The target is a DUF4142 domain-containing protein from Pseudomonas.

Target sequence: MGISGTRLTSLALGLGMSLTCAAASNTFVDEASSAGMAEIETSKLALQKSSSADVKAFANQMLTDHSAANKELAALAGKLAIKVPDDTALSRNAEKMALKVPDGASFDAAYAKHQVDAHEQTIKLFTEQSRSTAAPSEMAAFASKTLPTLKHHLDMAKKLQAQHQKIN

Starting minibinder sequence: DEEVKRALAALQQRIADATLEELKREGYSPEETDDIMRYVKKALHYFGTIFLIAYGARKIERDNQ

Predicted structure:
């Protein structure tokens, strides 16, 4: 018995994974869950760092919509016995990272630009999934259902970027 | 900056590859390794996102000085 055996047991328990369940992996679930977590946490970051009403309104909308979408994805994955990585510990460490992020107008501009880029990437991911015929079909349906919201978010992000692109 | 995004992605991939090698060296099973790597990749993505926002904000501050 060595350190490897102890770390193996501790790591599995620390991540909240069950080795007794025959849960499957799914690339879309992994990537969508990761994108959704990042949106939720960067929205919280914007609420801390911005003093601009339009940035805060945008961030609140992102927090609301992406939290709802991420909960729906997790529930669907659970129903289908598909693994979703637990990010509870990651959220706690993310708050410590927030202390190092600049605030103010420079944050607003960088955040808005990032939101355009992030939503373009997420729309690409969900578009590809919405067209997939791979099992389970519920993931294509989820992607199709969510795409209109993501496209609306991208339009909002582009307007936000235009409002914060110039800092004089 | 697309150059910074590419450099970050390359760094993230190198960290993920090194982590995978270490997990295998430590004797983790393939299933346990896959589960751990899934979490690690999620963490790298998130911290990379925060880095890009902070980097972009600081660059804008410098460019406006």
């Amino acid at each position: 018995m060595g350190i490897s055996g102890t770390r193996l047991t501790s790591l599995a328990l620390g991540l909240g994974m069950s080795l007794t369940c025959a849960a499957a992996s799914n690339t879309f679930v992994d990537e969508a869950s990761s994108a959704g977590m990042a949106e939720i946490e960067t929205s919280k970051l914007a609420l801390q760092k911005s003093s601009s009403a339009d940035v805060k309104a945008f961030a609140n909308q992102m927090l609301t919509d992406h939290s709802a979408a991420n909960k729906e994805l997790a529930a669907l994955a659970g129903k289908l016995a598909i693994k979703v990585p637990d990010d509870t510990a990651l959220s706690r460490n993310a708050e410590k990272m927030a202390l190092k992020v600049p605030d103010g107008a420079s944050f607003d501009a960088a955040y808005a630009k990032h939101q355009v880029d992030a939503h373009e990437q997420t729309i690409k991911l969900f578009t590809e999934q919405s067209r997939s015929t791979a099992a389970p079909s519920e993931m294509a349906a989820f992607a199709s259902k969510t795409l209109p919201t993501l496209k609306h978010h991208l339009d909002m992000a582009k307007k936000l970027q235009a409002q914060h692109q110039k800092i004089n | 900056d697309e150059e910074v995004k590419r450099a970050l992605a390359a760094l993230q991939q190198r960290i993920a590859d090194a982590t995978l090698e270490e997990l295998k060296r430590e004797g983790y099973s393939p299933e346990e390794t896959d589960d751990i790597m899934r979490y690690v990749k999620k963490a790298l993505h998130y911290f990379g996102t925060i880095f890009l926002i902070a980097y972009g904000a600081r660059k804008i501050e410098r460019d406006n000085q």

All structures and effects on binding described here are computed, and none has been tested by experiment.

## Step 1: A16L + H45K

A16L + H45K is predicted to impair binding, so the starting design remains the incumbent, or best design so far. Binder position 16, in the first helix, makes no lasting target contact. In the second helix, His45 rests against the target's Ser34, and Lys45 also reaches Ala35. These small, neutral residues may offer a charge little compensation.

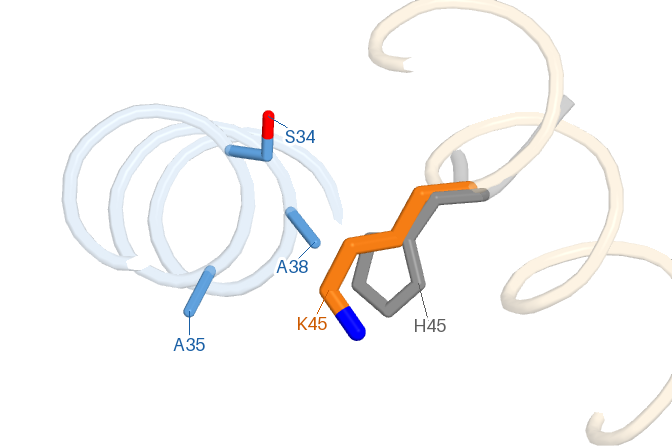
H45K beside target Ser34, Ala35 and Ala38, with the old side chain gray, the new one orange and target residues blue. In every panel, a dashed line is a polar contact in that particular model; the text counts only contacts that most of the models share.

## Step 2: E26R + H45F

The predicted effect of E26R + H45F is positive, and this variant becomes the incumbent. Binder Phe45 keeps the contact with target Ser34 and adds Ala38, plausibly because a nonpolar ring lies well over small side chains. Position 26 stays clear of the target, although a contribution from its charge reversal cannot be excluded.

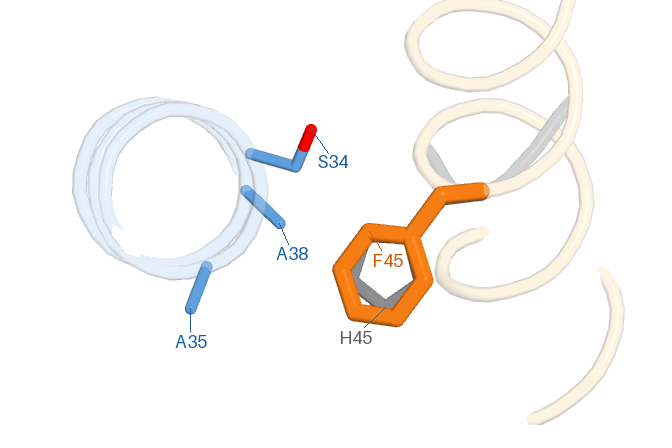
H45F with target Ser34, Ala35 and Ala38.

## Step 3: I53F + I60V

I53F + I60V ranks far lower and is discarded. In the incumbent, Ile53 sits among the target's Thr42, Phe107 and His114, while Ile60 covers Ser106, Ala109 and Ala110. The variant cannot be placed reliably on the target. A ring may crowd the first site, or valine may underfill the second.

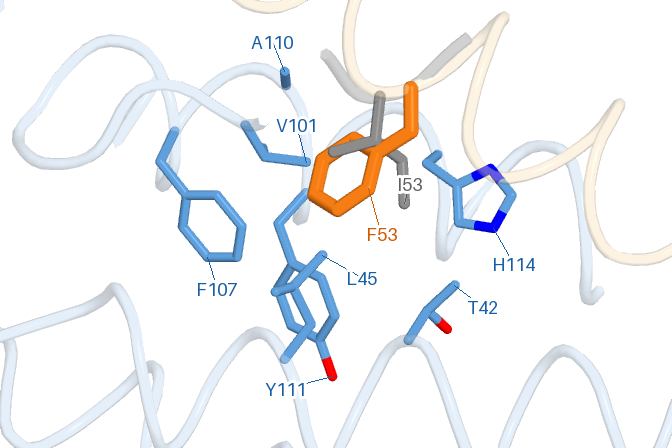
I53F among target residues including Thr42, Phe107 and His114.

## Step 4: F47V + I53K

Predicted binding is sharply reduced by F47V + I53K, which is rejected. Again no dependable binding arrangement emerges. Valine removes the binder ring that lay against target Leu90 and Met97, and lysine brings a charge to the largely nonpolar site around target Phe107. Either could account for the loss.

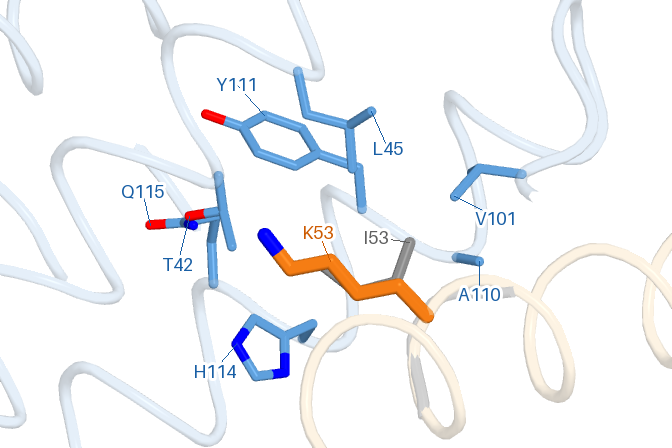
I53K, overlaid on the earlier design's pose, near target Thr42, Tyr111 and His114.

## Step 5: L11F

L11F leaves predicted binding essentially unchanged and is not kept. Neither side chain at this first-helix position engages the target. The binder shifts and its Glu61 meets target Pro102, with no evident benefit.

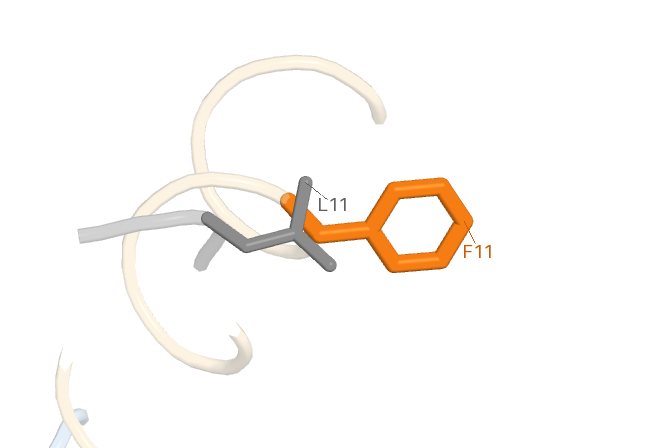
L11F, with no target residue close enough to draw.

## Step 6: F45L + A57I

F45L + A57I ranks lower, and the incumbent stands. Binder Leu45 preserves the contacts with target Ser34 and Ala38, while Ile57 adds Phe107 to alanine's partners, Pro102 and Ser106. Elsewhere, some contacts form, but binder Lys42 loses its hydrogen bond to the Pro85 backbone, Tyr46 leaves target Met37, and Phe47 leaves target Leu90. Extra bulk at 57 may displace the helix, though its effect is not isolated.

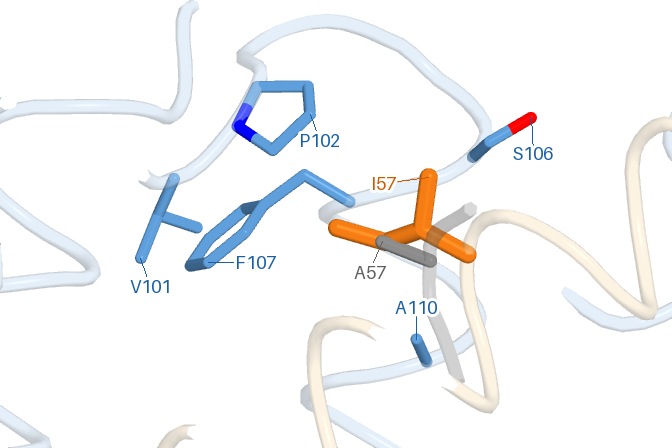
A57I near target Pro102, Ser106 and Phe107.

## Step 7: Y46L

Y46L is predicted to improve binding and is carried forward. Binder Tyr46 touches target Met37 and Glu41; leucine retains both and adds Ala38 and Leu90. Binder Phe47, Ile50 and Glu61 also gain contacts with target Asn93, Ala94 and Pro102, respectively. The smaller aliphatic side chain probably fits this mostly hydrophobic patch better, letting the helix settle along its length.

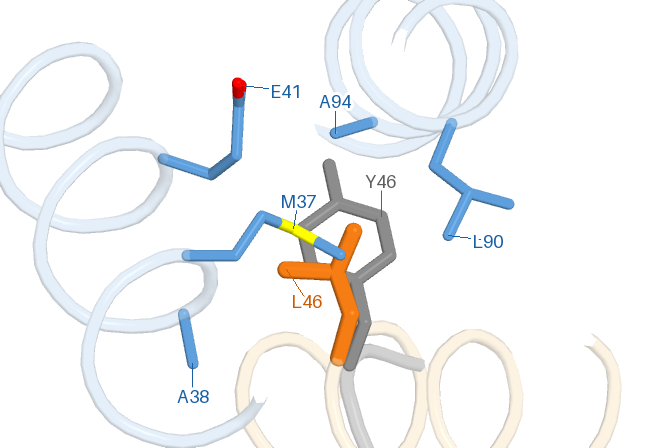
Y46L among target Met37, Ala38, Glu41 and Leu90.

## Step 8: A54M

With A54M, predicted binding stays about level, and the incumbent is retained. Alanine in the binder's second helix touches target Val101, and methionine extends to Lys100 as well. Binder Phe47 also picks up target Ala94, but the added packing brings no clear advantage.

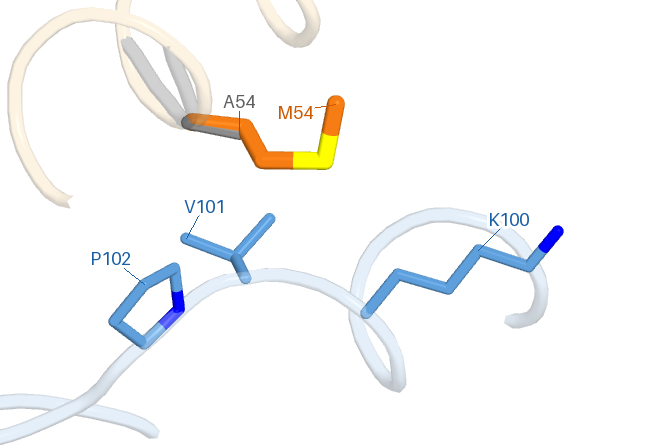
A54M beside target Lys100, Val101 and Pro102.

## Step 9: Y28F

Y28F makes no appreciable difference to predicted binding and is set aside. This binder loop position has no persistent target contact, with or without the hydroxyl group.

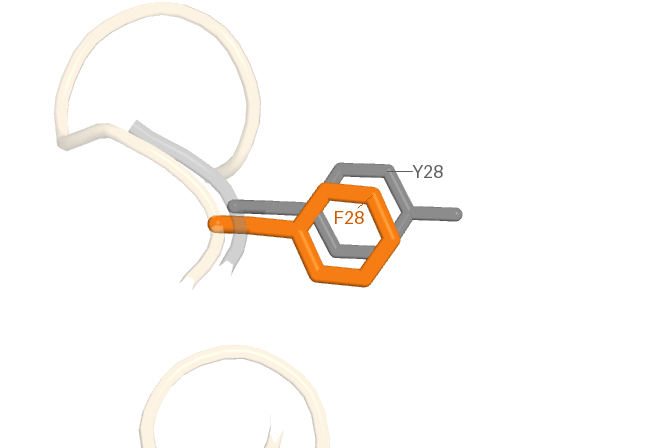
Y28F, with no target residue within drawing range.

## Step 10: T49S + A54M

T49S + A54M ranks higher and becomes the incumbent. Binder Thr49 presses against target His114, whereas serine only grazes Ala38, Thr42 and His114. Met54 again spans target Lys100 and Val101. Binder Tyr39 now lies against the target loop at Asp86 and Asp87 and hydrogen-bonds to the Thr88 backbone.

Because A54M alone was neutral, the gain appears to require Ser49, by itself or together with Met54. Removing a methyl group may allow the helix to seat more favorably.

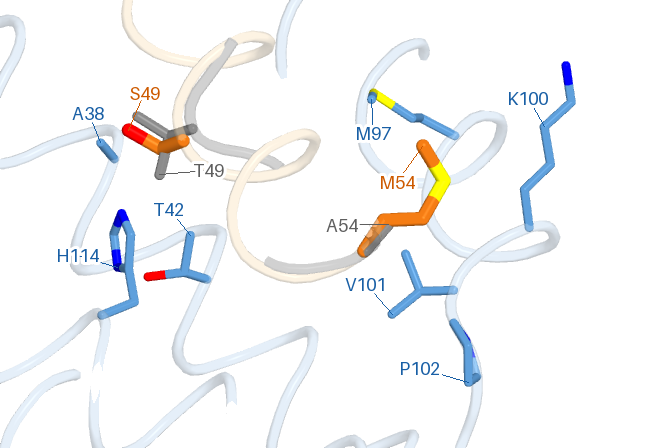
T49S and A54M with target residues including Ala38, Thr42, Lys100, Val101 and His114.

## Step 11: R38Y + I60S

The predicted effect of R38Y + I60S is strongly negative, and the pair is dropped. Binder Tyr38 keeps arginine's contacts with target Asp30 and Pro85, adds Val84 and removes a like charge near Lys83, but it also gives up any attraction to Asp30. Ser60 touches target Ser106 without reaching Ala109, and binder Tyr39 loses its hold on the loop. Either substitution could be responsible.

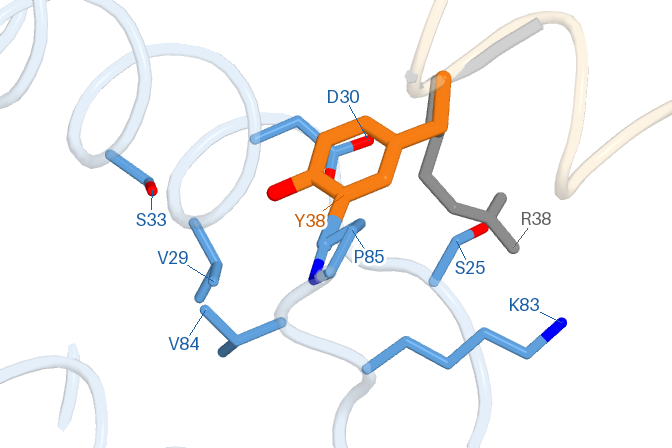
R38Y near target Asp30, Lys83, Val84 and Pro85.

## Step 12: I50T + E61H

I50T + E61H is predicted to weaken binding and is not adopted. Binder Ile50 bridges target Ala94 and Met97, while the smaller, more polar threonine reaches only Met97. His61 exchanges packing against target Pro102 and Ser106 for a backbone hydrogen bond to Ser106. Reduced packing at either position may explain the decline.

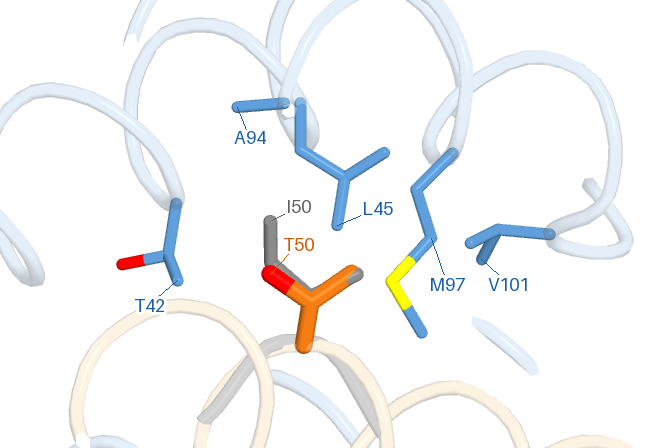
I50T near target Ala94, Met97 and Val101.

## Step 13: R58Y + I60A

Predicted binding is reduced with R58Y + I60A, leaving the incumbent in place. Like arginine, binder Tyr58 hydrogen-bonds to the target's Lys100 backbone and rests on Pro102. Ala60 loses target Ala109, and binder Tyr39 again parts from the loop. Shortening residue 60 is a plausible cause, but so is losing the charge at 58.

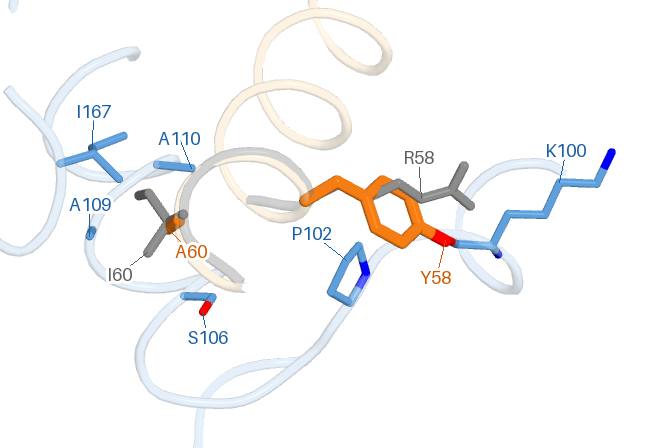
R58Y and I60A with target Lys100, Pro102, Ser106 and Ala109.

## Step 14: F45I + F51Y

F45I + F51Y ranks about the same as the incumbent, which is kept. Binder Phe45 now covers target Ser34, Ala35 and Ala38, whereas isoleucine touches only Ser34. Either ring at 51 merely brushes target Met97. An aromatic residue at 45 therefore seems dispensable, unless Tyr51 compensates.

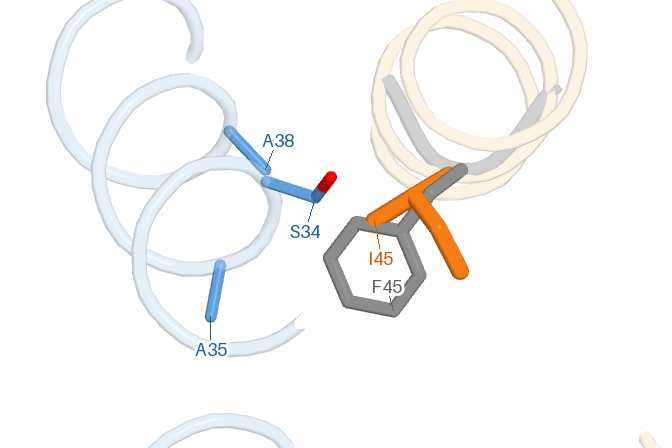
F45I beside target Ser34, Ala35 and Ala38.

## Step 15: I50T + I53L

I50T + I53L is predicted to impair binding severely and is rejected. Binder Thr50 again loses target Ala94. Leu53 retains target Phe107, Tyr111 and His114 but trades Thr42 for Ala110, and binder Tyr39 releases the loop. The drop exceeds that of step 12, which shares I50T, suggesting that this site is sensitive even to side-chain branching.

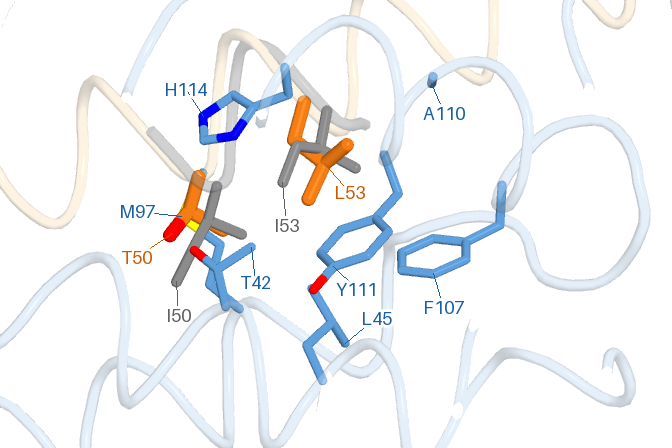
I50T and I53L with target residues including Thr42, Met97, Phe107 and His114.

## Step 16: A16L

A16L alone has a neutral predicted effect and is not retained. Binder residue 16 still makes no sustained target contact. Although the incumbent has since changed, this points to H45K as the likelier liability in step 1.

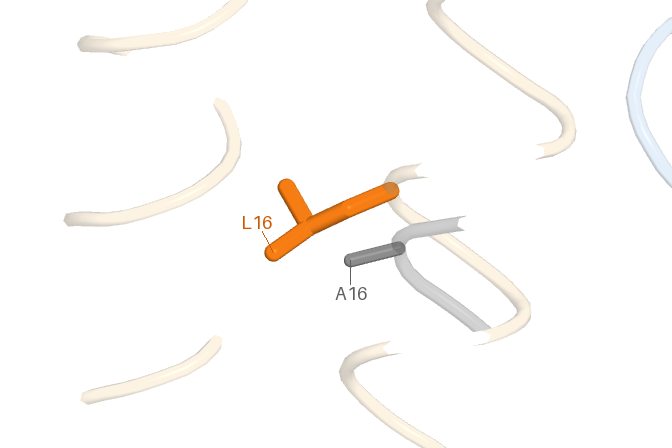
A16L, with no target residue near enough to show.

## Step 17: K5W + D63E

K5W + D63E ranks lower, so the incumbent holds. Binder Lys5, in the first helix, forms a salt bridge with target Asp117 despite the nearby Lys113. Tryptophan makes no stable contact, nor does either acid at binder position 63. The missing salt bridge is the most direct explanation, though binder Asp35 and Tyr39 also lose contacts.

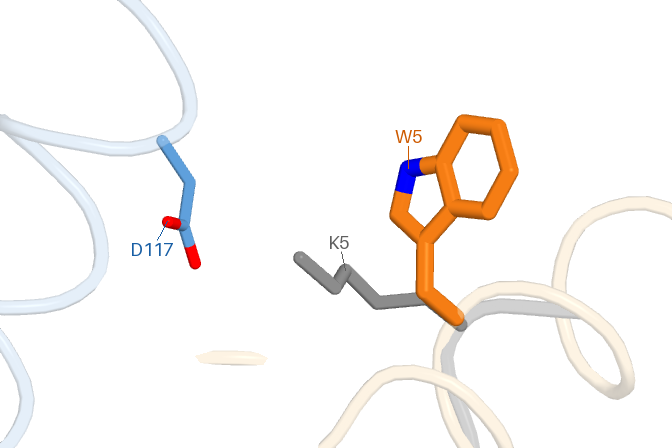
K5W beside target Asp117.

## Step 18: R58Y + I60D

For R58Y + I60D the predicted effect is negative, and the variant is discarded. Binder Tyr58 again preserves arginine's contacts. Asp60 hydrogen-bonds to target Ser106 but abandons Ala109, and binder Tyr39 loosens from the loop. New polar contacts, including a salt bridge from binder Arg38 to target Asp30, apparently do not offset the losses.

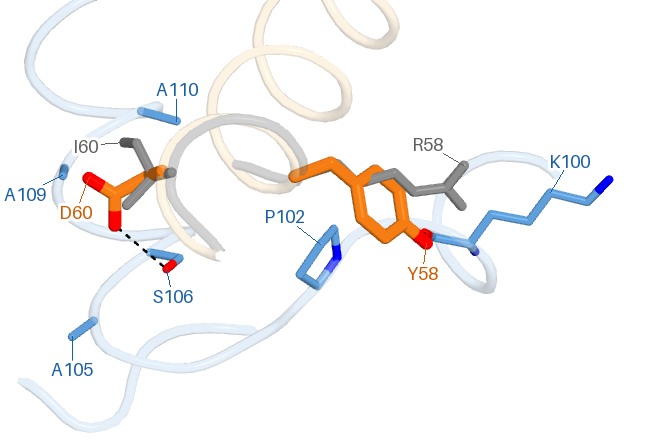
R58Y and I60D with target Lys100, Pro102, Ser106 and Ala109.

## What the predictions favor

The best design is the incumbent from step 10, carrying E26R + H45F + Y46L + T49S + A54M. It ranks far higher than the start in predicted binding, and its interface is modeled with confidence.

Final sequence: DEEVKRALAALQQRIADATLEELKRRGYSPEETDDIMRYVKKALFLFGSIFLIMYGARKIERDNQ

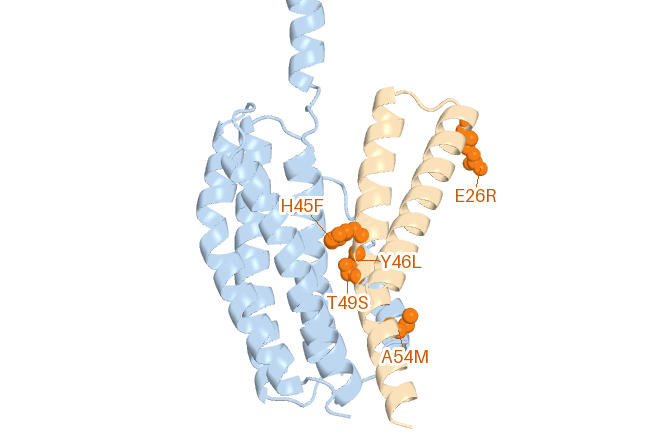
The final complex, with the target pale blue, the binder pale orange and side chains that differ from the start as orange spheres.

The predictions favor a closely fitting nonpolar face on the binder's second helix. Leu46 suits the target's Met37, Ala38 and Leu90 better than tyrosine, while Phe47 and Ile50 cover the stretch from Leu90 to Met97. Binder position 45 appears to prefer a nonpolar residue over target Ser34. Isoleucine is favored at 53, against target Thr42, Phe107, Tyr111 and His114, and at 60, against Ser106 and Ala109. Small residues appear to suit binder positions 49 and 57, with Ser49 tested only alongside Met54.

Polar contacts flank this core. Binder Lys5 pairs with target Asp117, Glu31 and Asp35 with Lys83, and Lys42 with Asp87. Binder Arg38 lies against target Asp30, while Tyr39 and Arg58 hydrogen-bond to the backbone at Thr88 and Lys100.

Most unfavorable substitutions were tested in pairs, so individual blame is uncertain. With that reservation, the predictions argue against reshaping binder Ile53, placing smaller or polar residues at 47, 50 or 60, enlarging Ala57, introducing lysine at 45, and replacing the basic residues at 5, 38 and 58 with aromatic ones.